# Shaping a nanobody against a bleomycin resistance protein

The target is a bleomycin resistance protein from the FCB group of bacteria, and the binder is a 121-residue nanobody.

Target sequence: MAIEFSLAVPTLVTQDLEATKTFYTKSLGFEVNYHDEASQFFSVQRGEAFVHFGYAEVGVRSNRLIWGDGAKPADISFFVDDVRALHQEYFEKDVEILSPPTERPYGIIDMDVVDTNGYVLRFNEAVKQ

Starting nanobody: QVQLQESGGGLVQAGGSLRLSCAASGTPISDYSGGWYRQAPGKEREFVAAISKTGRLLYADSVKGRFTISRDNAKNTVYLQMNSLKPEDTAVYYCAVYSAGESGSDFKNYWGQGTQVTVSS

Co-folded model of the target and the binder:
């Protein structure tokens, strides 16, 4: 029988765990799912989406910084049910909007934002007919 | 209850200007961010411009330098000044106001019914 996968959870690093936790909870609407002060780790959750953070002394390496200007890859992509409403929420919370909701030729509306570490988060919604 | 009414749409020649107004009732808009969106036939509603309750601005790339969003809290109104109009700007324009609480579950938004803008070549 084939092994079934269900969920992958990104683990990112930050130089400031408290500022990151505050931003993901207060600005991005996540909730703390788990934290451990001894290992300098926390998990945040919004709906079925999870993101893990650990501490690192070195600076954050966003894909955007590595790939250069032309590609503009996200560090995390989420699927959401209403990217336009999410855009309004995040604009209200003063989240840095890198790319506002844009319909793509492949049937997705997406939006890119930047977190306090410089990671690019992409939120996707399938276009309805 | 919050209600929004757009006005100022119409027919205009390419290169012309229009000013849209979004009058709110049922709440002071000083508590909300405001935005303008548009929908052309057969397309999804797309973002045009937004203004936060503290005056921070955001524009879609397609309208930067041509459109200006503003608000007048005393008149409870959000505006969109549209200059250098192109046929591609033809759409129904919708106003929205929105507010988020301490968490995403407190988010609220309200939409107007839309006003038609037609830009002829």

The site centers on a target helix that includes Arg84, Gln88, Phe91 and Glu92, plus nearby loops and strands. The nanobody meets it with its framework and its three binding loops, CDR1 to CDR3. Numbering runs sequentially along each chain and follows no antibody scheme.

All structures and effects described here are computed predictions, plausible but not verified by measurement. Each variant makes its replacements in the incumbent, the best nanobody so far.

## CDR3 and its neighbors along the helix

Binder Glu102 grazes target Lys26 and Lys93, and binder Gly104 grazes target Glu89. Do Glu102→Asp and Gly104→Ala raise binding?

Prediction: They don't; they lower it. The variant cannot be placed reliably on the target, a result that such faint original contacts do not explain.

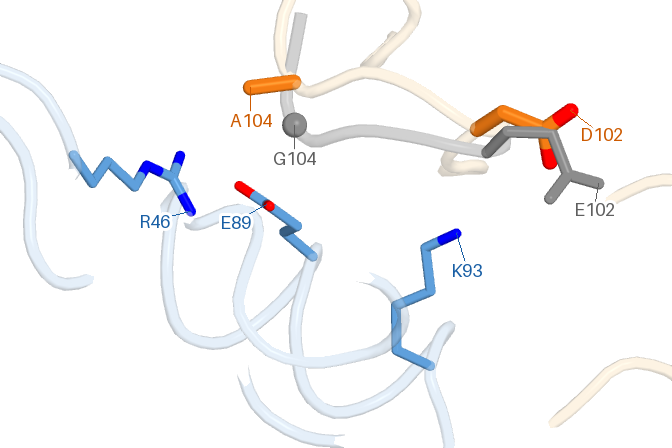
Glu102→Asp and Gly104→Ala near target Arg46, Glu89 and Lys93, with old side chains gray, new ones orange and target residues blue. Only one of the repeated predictions is pictured each time, with dashes for its possible hydrogen bonds; the description keeps to bonds found in a majority of the models.

Binder Tyr98 lies against target Gln88, Phe91 and Glu92, while binder Phe107 covers target Ala85, Gln88 and Glu89. Which binds more strongly, the incumbent or a variant with Tyr98→Thr and Phe107→Glu?

Prediction: The incumbent, by far. No dependable complex emerges for the variant. Removing both rings probably strips away much of the packing along the helix.

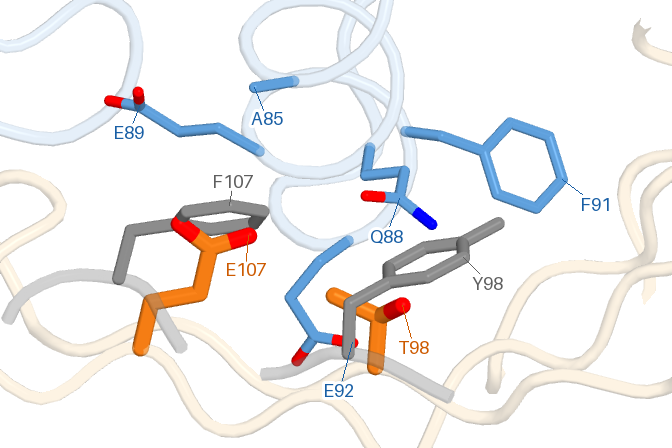
Tyr98→Thr and Phe107→Glu beside target Ala85, Gln88, Glu89, Phe91 and Glu92.

Binder Ala50 and Tyr98 both touch target Phe91. Is a variant with Ala50→Gln and Tyr98→Asn worth pursuing?

Prediction: No, it binds far worse, and its position is uncertain. Two polar amides may be poor partners for a nonpolar ring.

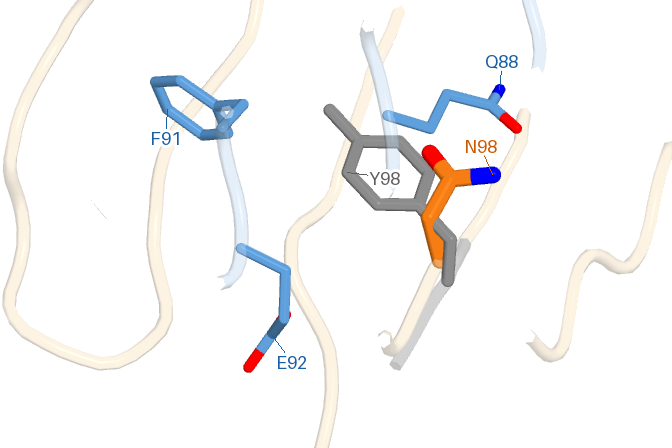
Tyr98→Asn, overlaid on the incumbent's pose, with target Gln88, Phe91 and Glu92.

Binder Lys53 forms a salt bridge with target Glu92, whereas binder Gly104 only brushes target Glu89. Do Lys53→Arg and Gly104→Gln compromise recognition?

Prediction: Yes, severely, leaving no clear binding mode. Arginine keeps the charge, so its shape or the added bulk at 104 may be responsible. The starting design remains the incumbent.

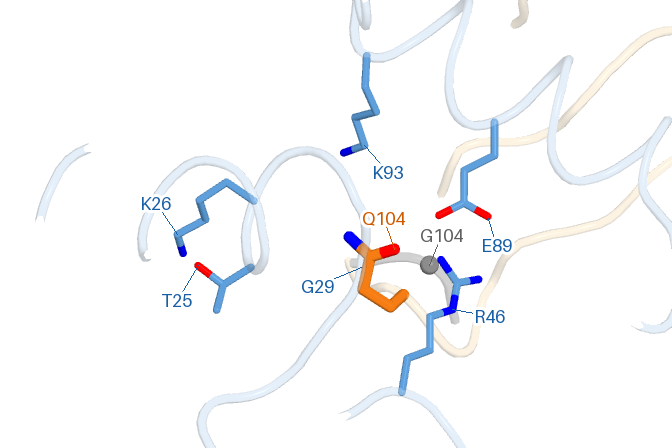
Gly104→Gln among target Lys26, Gly29, Arg46 and Glu89.

## The CDR2 flank and the tip of CDR3

Binder Leu58 rests on target Phe91 and Ile97, while binder Glu102 hardly reaches target Lys26 and Lys93. What is the expected effect of Leu58→Glu with Glu102→Asp?

Prediction: They should enhance binding, and both enter the incumbent. Glu58 hydrogen-bonds to target His87 and contacts target Phe91, Ile97 and Pro100, while Asp102 only skims target Lys93. Glutamate plausibly supplies a carbon stem for packing and a polar tip for histidine, though neither replacement is tested alone.

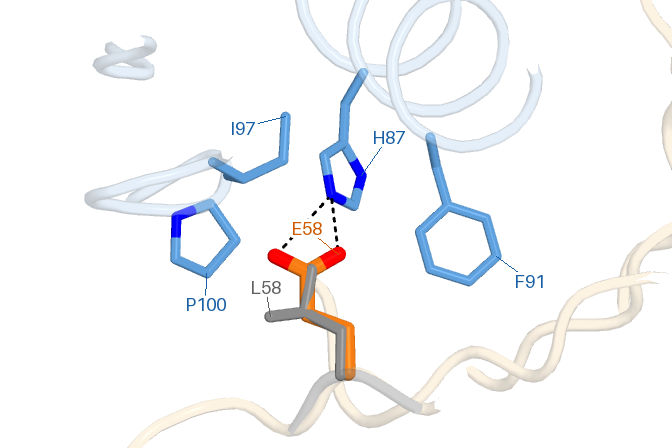
Leu58→Glu with target His87, Phe91, Ile97 and Pro100.

Binder Glu58 now bonds to target His87, and binder Ser99 lightly touches target Glu92. Imagine a version with Glu58→Leu and Ser99→Asn: how would its affinity compare?

Prediction: Much lower than the incumbent's. Leu58 touches only target Phe91, and Asn99 still makes little contact. Binder Ser33 also loses its packing and backbone hydrogen bond with target Glu92. This suggests that the His87 bond matters, although Asn99 may contribute.

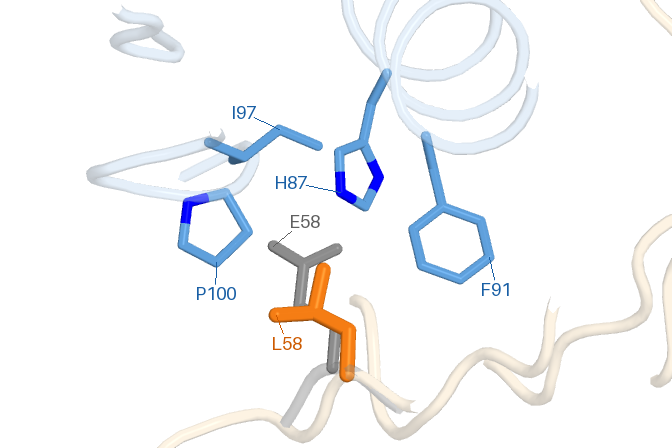
Glu58→Leu with target His87, Phe91, Ile97 and Pro100.

Binder Pro28, in CDR1, has no lasting target contact, and binder Gly104 just grazes target Glu89. Do Pro28→Ser and Gly104→Pro raise binding?

Prediction: They do, and both are carried forward. Ser28 makes no steady contact either, but Pro104 settles against target Gly29 and Arg46, while binder Ser33 stops packing against target Glu92. Proline may stiffen CDR3 and extend the interface, though an indirect effect of Ser28 is possible.

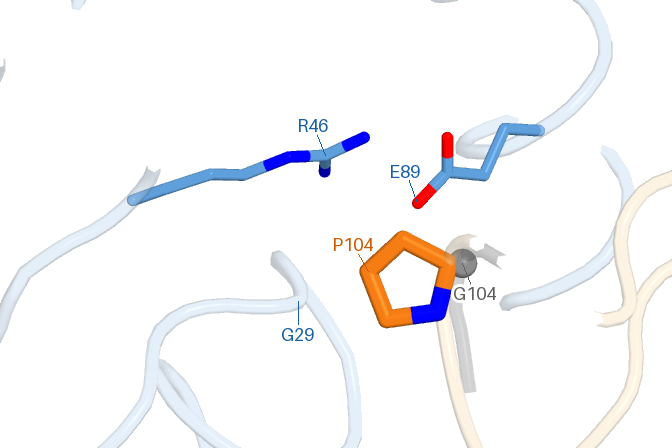
Gly104→Pro near target Gly29, Arg46 and Glu89.

Binder Glu58 engages target His87, Phe91 and Ile97, and binder Ala100 meets target Glu92 through packing and a backbone hydrogen bond. How does Glu58→Ile with Ala100→Gly rank against the incumbent?

Prediction: The incumbent binds far more strongly. The variant has no trustworthy placement. Isoleucine's side chain cannot hydrogen-bond and glycine may loosen CDR3, so either could be at fault.

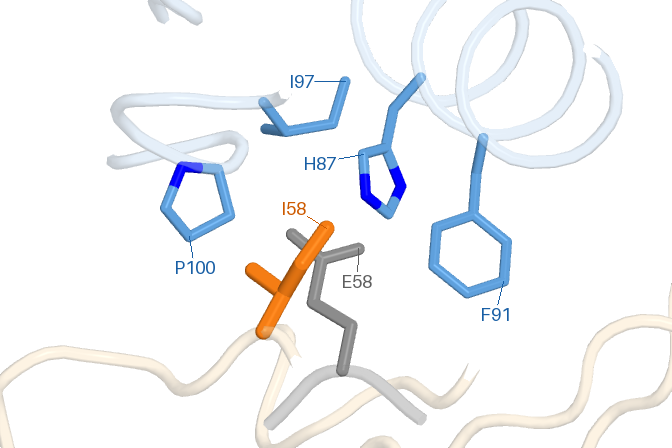
Glu58→Ile with target His87, Phe91, Ile97 and Pro100.

## The aromatic rings of CDR3

Binder Pro104 sits on target Gly29 and Arg46, and binder Phe107 on target Ala85, Gln88 and Glu89. Is Pro104→Lys with Phe107→His worth pursuing?

Prediction: No, it binds worse. Lys104 finds no steady partner, His107 retains only target Glu89, and binder Glu44 loses its backbone hydrogen bond to target Glu103. These losses apparently outweigh two gains: binder Ala100 reaches target Glu89, and binder Asp102 forms a salt bridge with target Lys93.

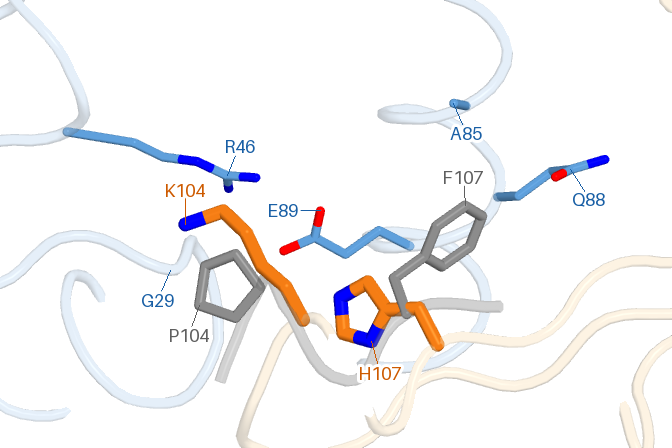
Pro104→Lys and Phe107→His with target Gly29, Arg46, Ala85, Gln88 and Glu89.

Binder Ser99 brushes target Glu92, while binder Phe107 spans target Ala85, Gln88 and Glu89. Do Ser99→Asp and Phe107→Tyr compromise recognition?

Prediction: Yes, greatly. Tyr107 gains a hydrogen bond to target Gln88 but leaves target Ala85, and binder Ala100 picks up target Glu89. Asp99 puts a negative charge close to target Glu92, making repulsion a likely contributor.

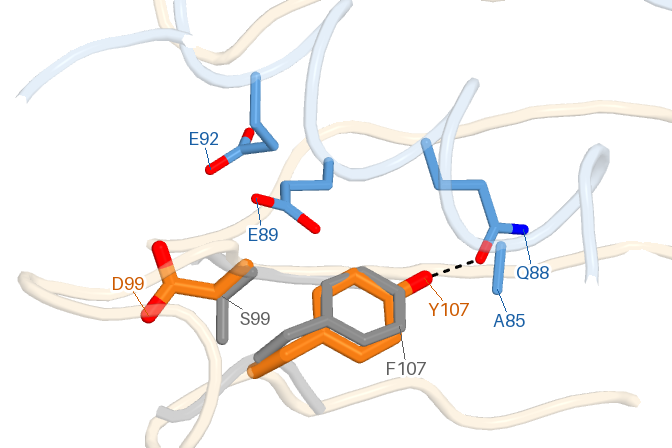
Ser99→Asp and Phe107→Tyr beside target Ala85, Gln88, Glu89 and Glu92.

Binder Tyr98 presses against target Gln88, Phe91 and Glu92. In short, what should Tyr98→Phe do to binding?

Prediction: It is expected to enhance binding, and Phe98 joins the incumbent. The ring keeps the same three partners, so the contacts do not explain the gain. Because only the hydroxyl is removed, one inference is that it was costly to shield from water.

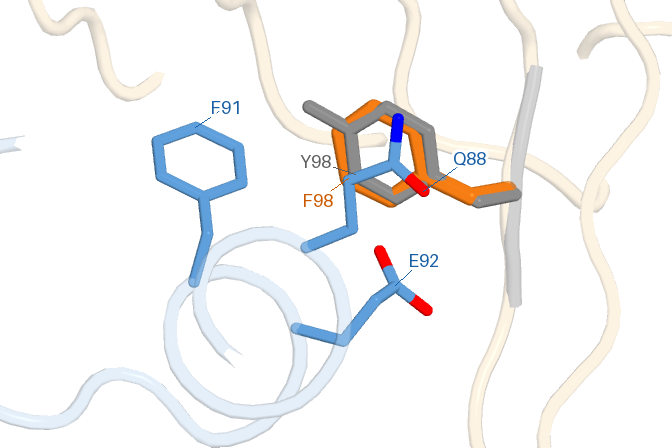
Tyr98→Phe against target Gln88, Phe91 and Glu92.

Binder Ala100 holds target Glu92, and binder Phe107 still covers target Ala85, Gln88 and Glu89. Picture the nanobody with Ala100→Thr and Phe107→Pro: how would its affinity compare?

Prediction: Far lower. Thr100 touches target Glu89 and Glu92 without the backbone hydrogen bond, and Pro107 has no stable contact. Elsewhere, binder Tyr37 loses packing with target Gln88, binder Gly101 its backbone bond to target Lys93, and binder Pro104 its contact with target Gly29. Such scattered losses suggest a distorted CDR3.

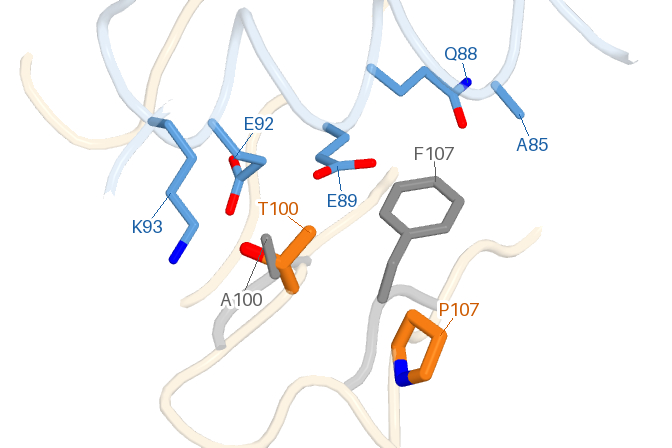
Ala100→Thr and Phe107→Pro along target Ala85, Gln88, Glu89, Glu92 and Lys93.

## The pocket around target Phe91

Binder Ser33 touches target Phe91 and hydrogen-bonds to target Glu92. Binder Arg56 leans on that same phenylalanine, bonds to its backbone and forms a salt bridge with target Asp94. Do Ser33→Asp and Arg56→Phe raise binding?

Prediction: They don't; they lower it sharply, and no reliable complex results. Adding an acid while removing a positive charge probably suits this acidic patch poorly.

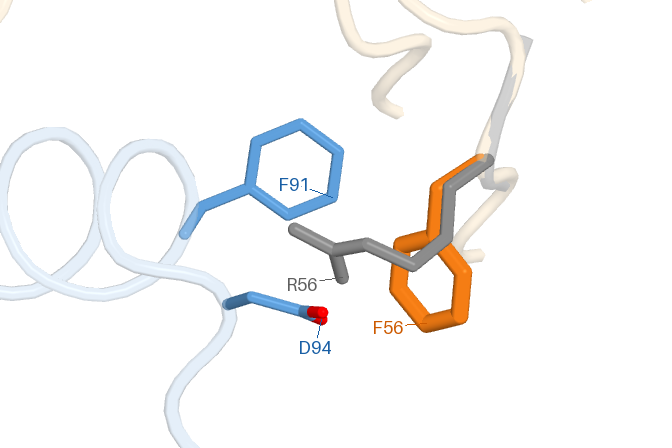
Arg56→Phe, overlaid on the incumbent's pose, with target Phe91 and Asp94.

Binder Phe98 contacts target Gln88, Phe91 and Glu92, and binder Ser99 skims that glutamate. Which binds more strongly, the incumbent or a variant with Phe98→Leu and Ser99→Thr?

Prediction: The incumbent, by a wide margin. The variant's placement is unresolved. Leucine is nonpolar but may not substitute for a flat ring, and branched threonine could also disturb the loop.

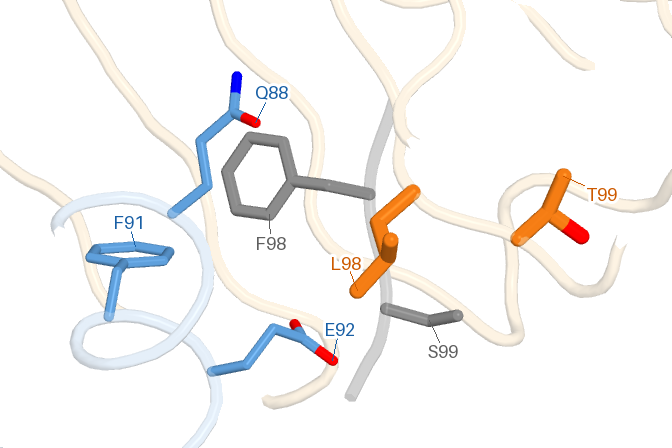
Phe98→Leu and Ser99→Thr, overlaid on the incumbent's pose, with target Gln88, Phe91 and Glu92.

Binder Ser52 and Glu58 both border target Phe91, and the glutamate also reaches target His87 and Ile97. Is Ser52→Val with Glu58→Asp worth pursuing?

Prediction: No, it binds much worse, with no well-defined complex. Valine may crowd the target's ring, while aspartate keeps the charge but may be too short to reach the histidine.

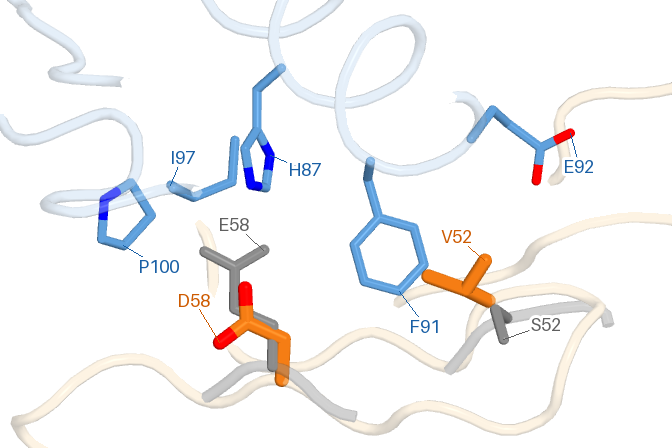
Ser52→Val and Glu58→Asp, overlaid on the incumbent's pose, with target His87, Phe91 and Ile97.

Binder Ala50 and Ser52 each lie against target Phe91. Do Ala50→Tyr and Ser52→Glu compromise recognition?

Prediction: Yes, badly, and the new contacts cannot be assigned with confidence. The larger side chains probably fill the space that the target's ring occupies.

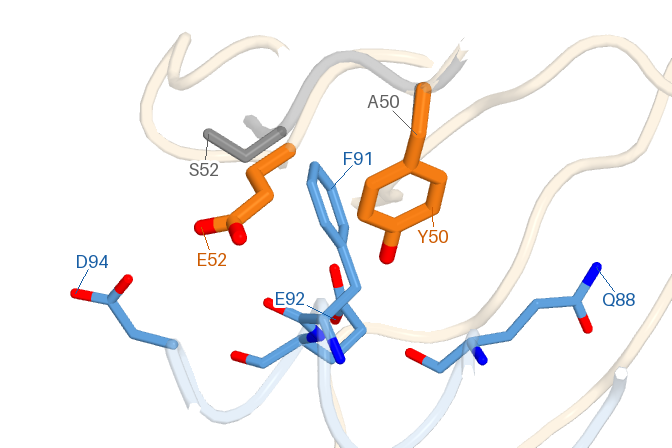
Ala50→Tyr and Ser52→Glu, overlaid on the incumbent's pose, with target Gln88, Phe91, Glu92 and Asp94.

Binder Ser33 meets target Phe91 and Glu92, while binder Asp102 scarcely touches target Lys93. What effect is expected from Ser33→Tyr with Asp102→Trp?

Prediction: They should greatly diminish binding. No convincing arrangement emerges. Tyrosine may obstruct the pocket, although the bulky tryptophan could share the blame.

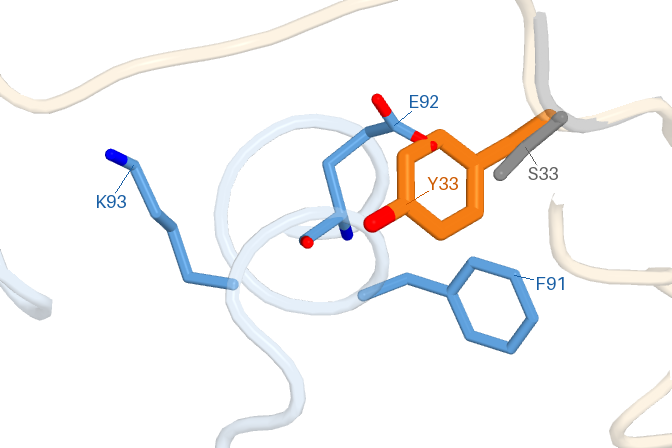
Ser33→Tyr, overlaid on the incumbent's pose, with target Phe91, Glu92 and Lys93.

## The whole interface

The best design carries Pro28→Ser, Leu58→Glu, Tyr98→Phe, Glu102→Asp and Gly104→Pro. It is predicted to bind far better than the starting nanobody, and its interface is modelled with confidence.

Final nanobody: QVQLQESGGGLVQAGGSLRLSCAASGTSISDYSGGWYRQAPGKEREFVAAISKTGRLEYADSVKGRFTISRDNAKNTVYLQMNSLKPEDTAVYYCAVFSAGDSPSDFKNYWGQGTQVTVSS

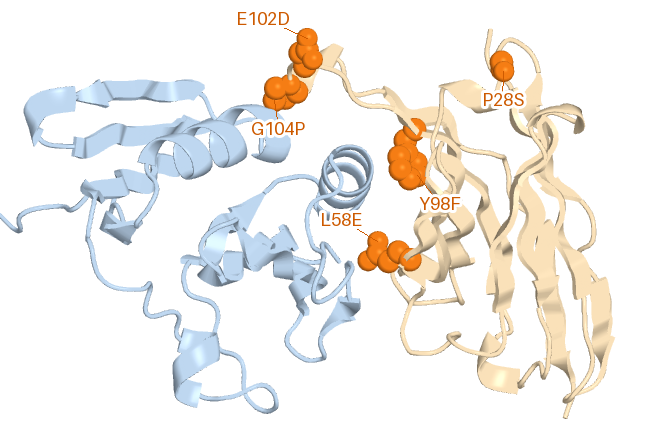
The final complex, with the target pale blue, the binder pale orange and side chains that differ from the start as orange spheres.

The predictions favor a pocket for target Phe91, lined by small binder residues at 33, 50 and 52 and a ring at 98. Phenylalanine over tyrosine at 98 is the only preference tested alone; the others are inferred from paired replacements.

Around that pocket, they favor binder Glu58 facing target His87, and binder Lys53 and Arg56 pairing with target Glu92 and Asp94. In CDR3, they favor Phe107 along the helix, Pro104 against target Gly29 and Arg46, and backbone hydrogen bonds from binder Ala100 and Gly101. Framework residues Tyr37, Glu44, Arg45, Phe47 and Asn109 complete the modelled interface, but alternatives there are untested.

The predictions argue against crowding the pocket, giving up either ring at binder positions 98 and 107, or placing an acid at binder position 33 or 99, beside target Glu92.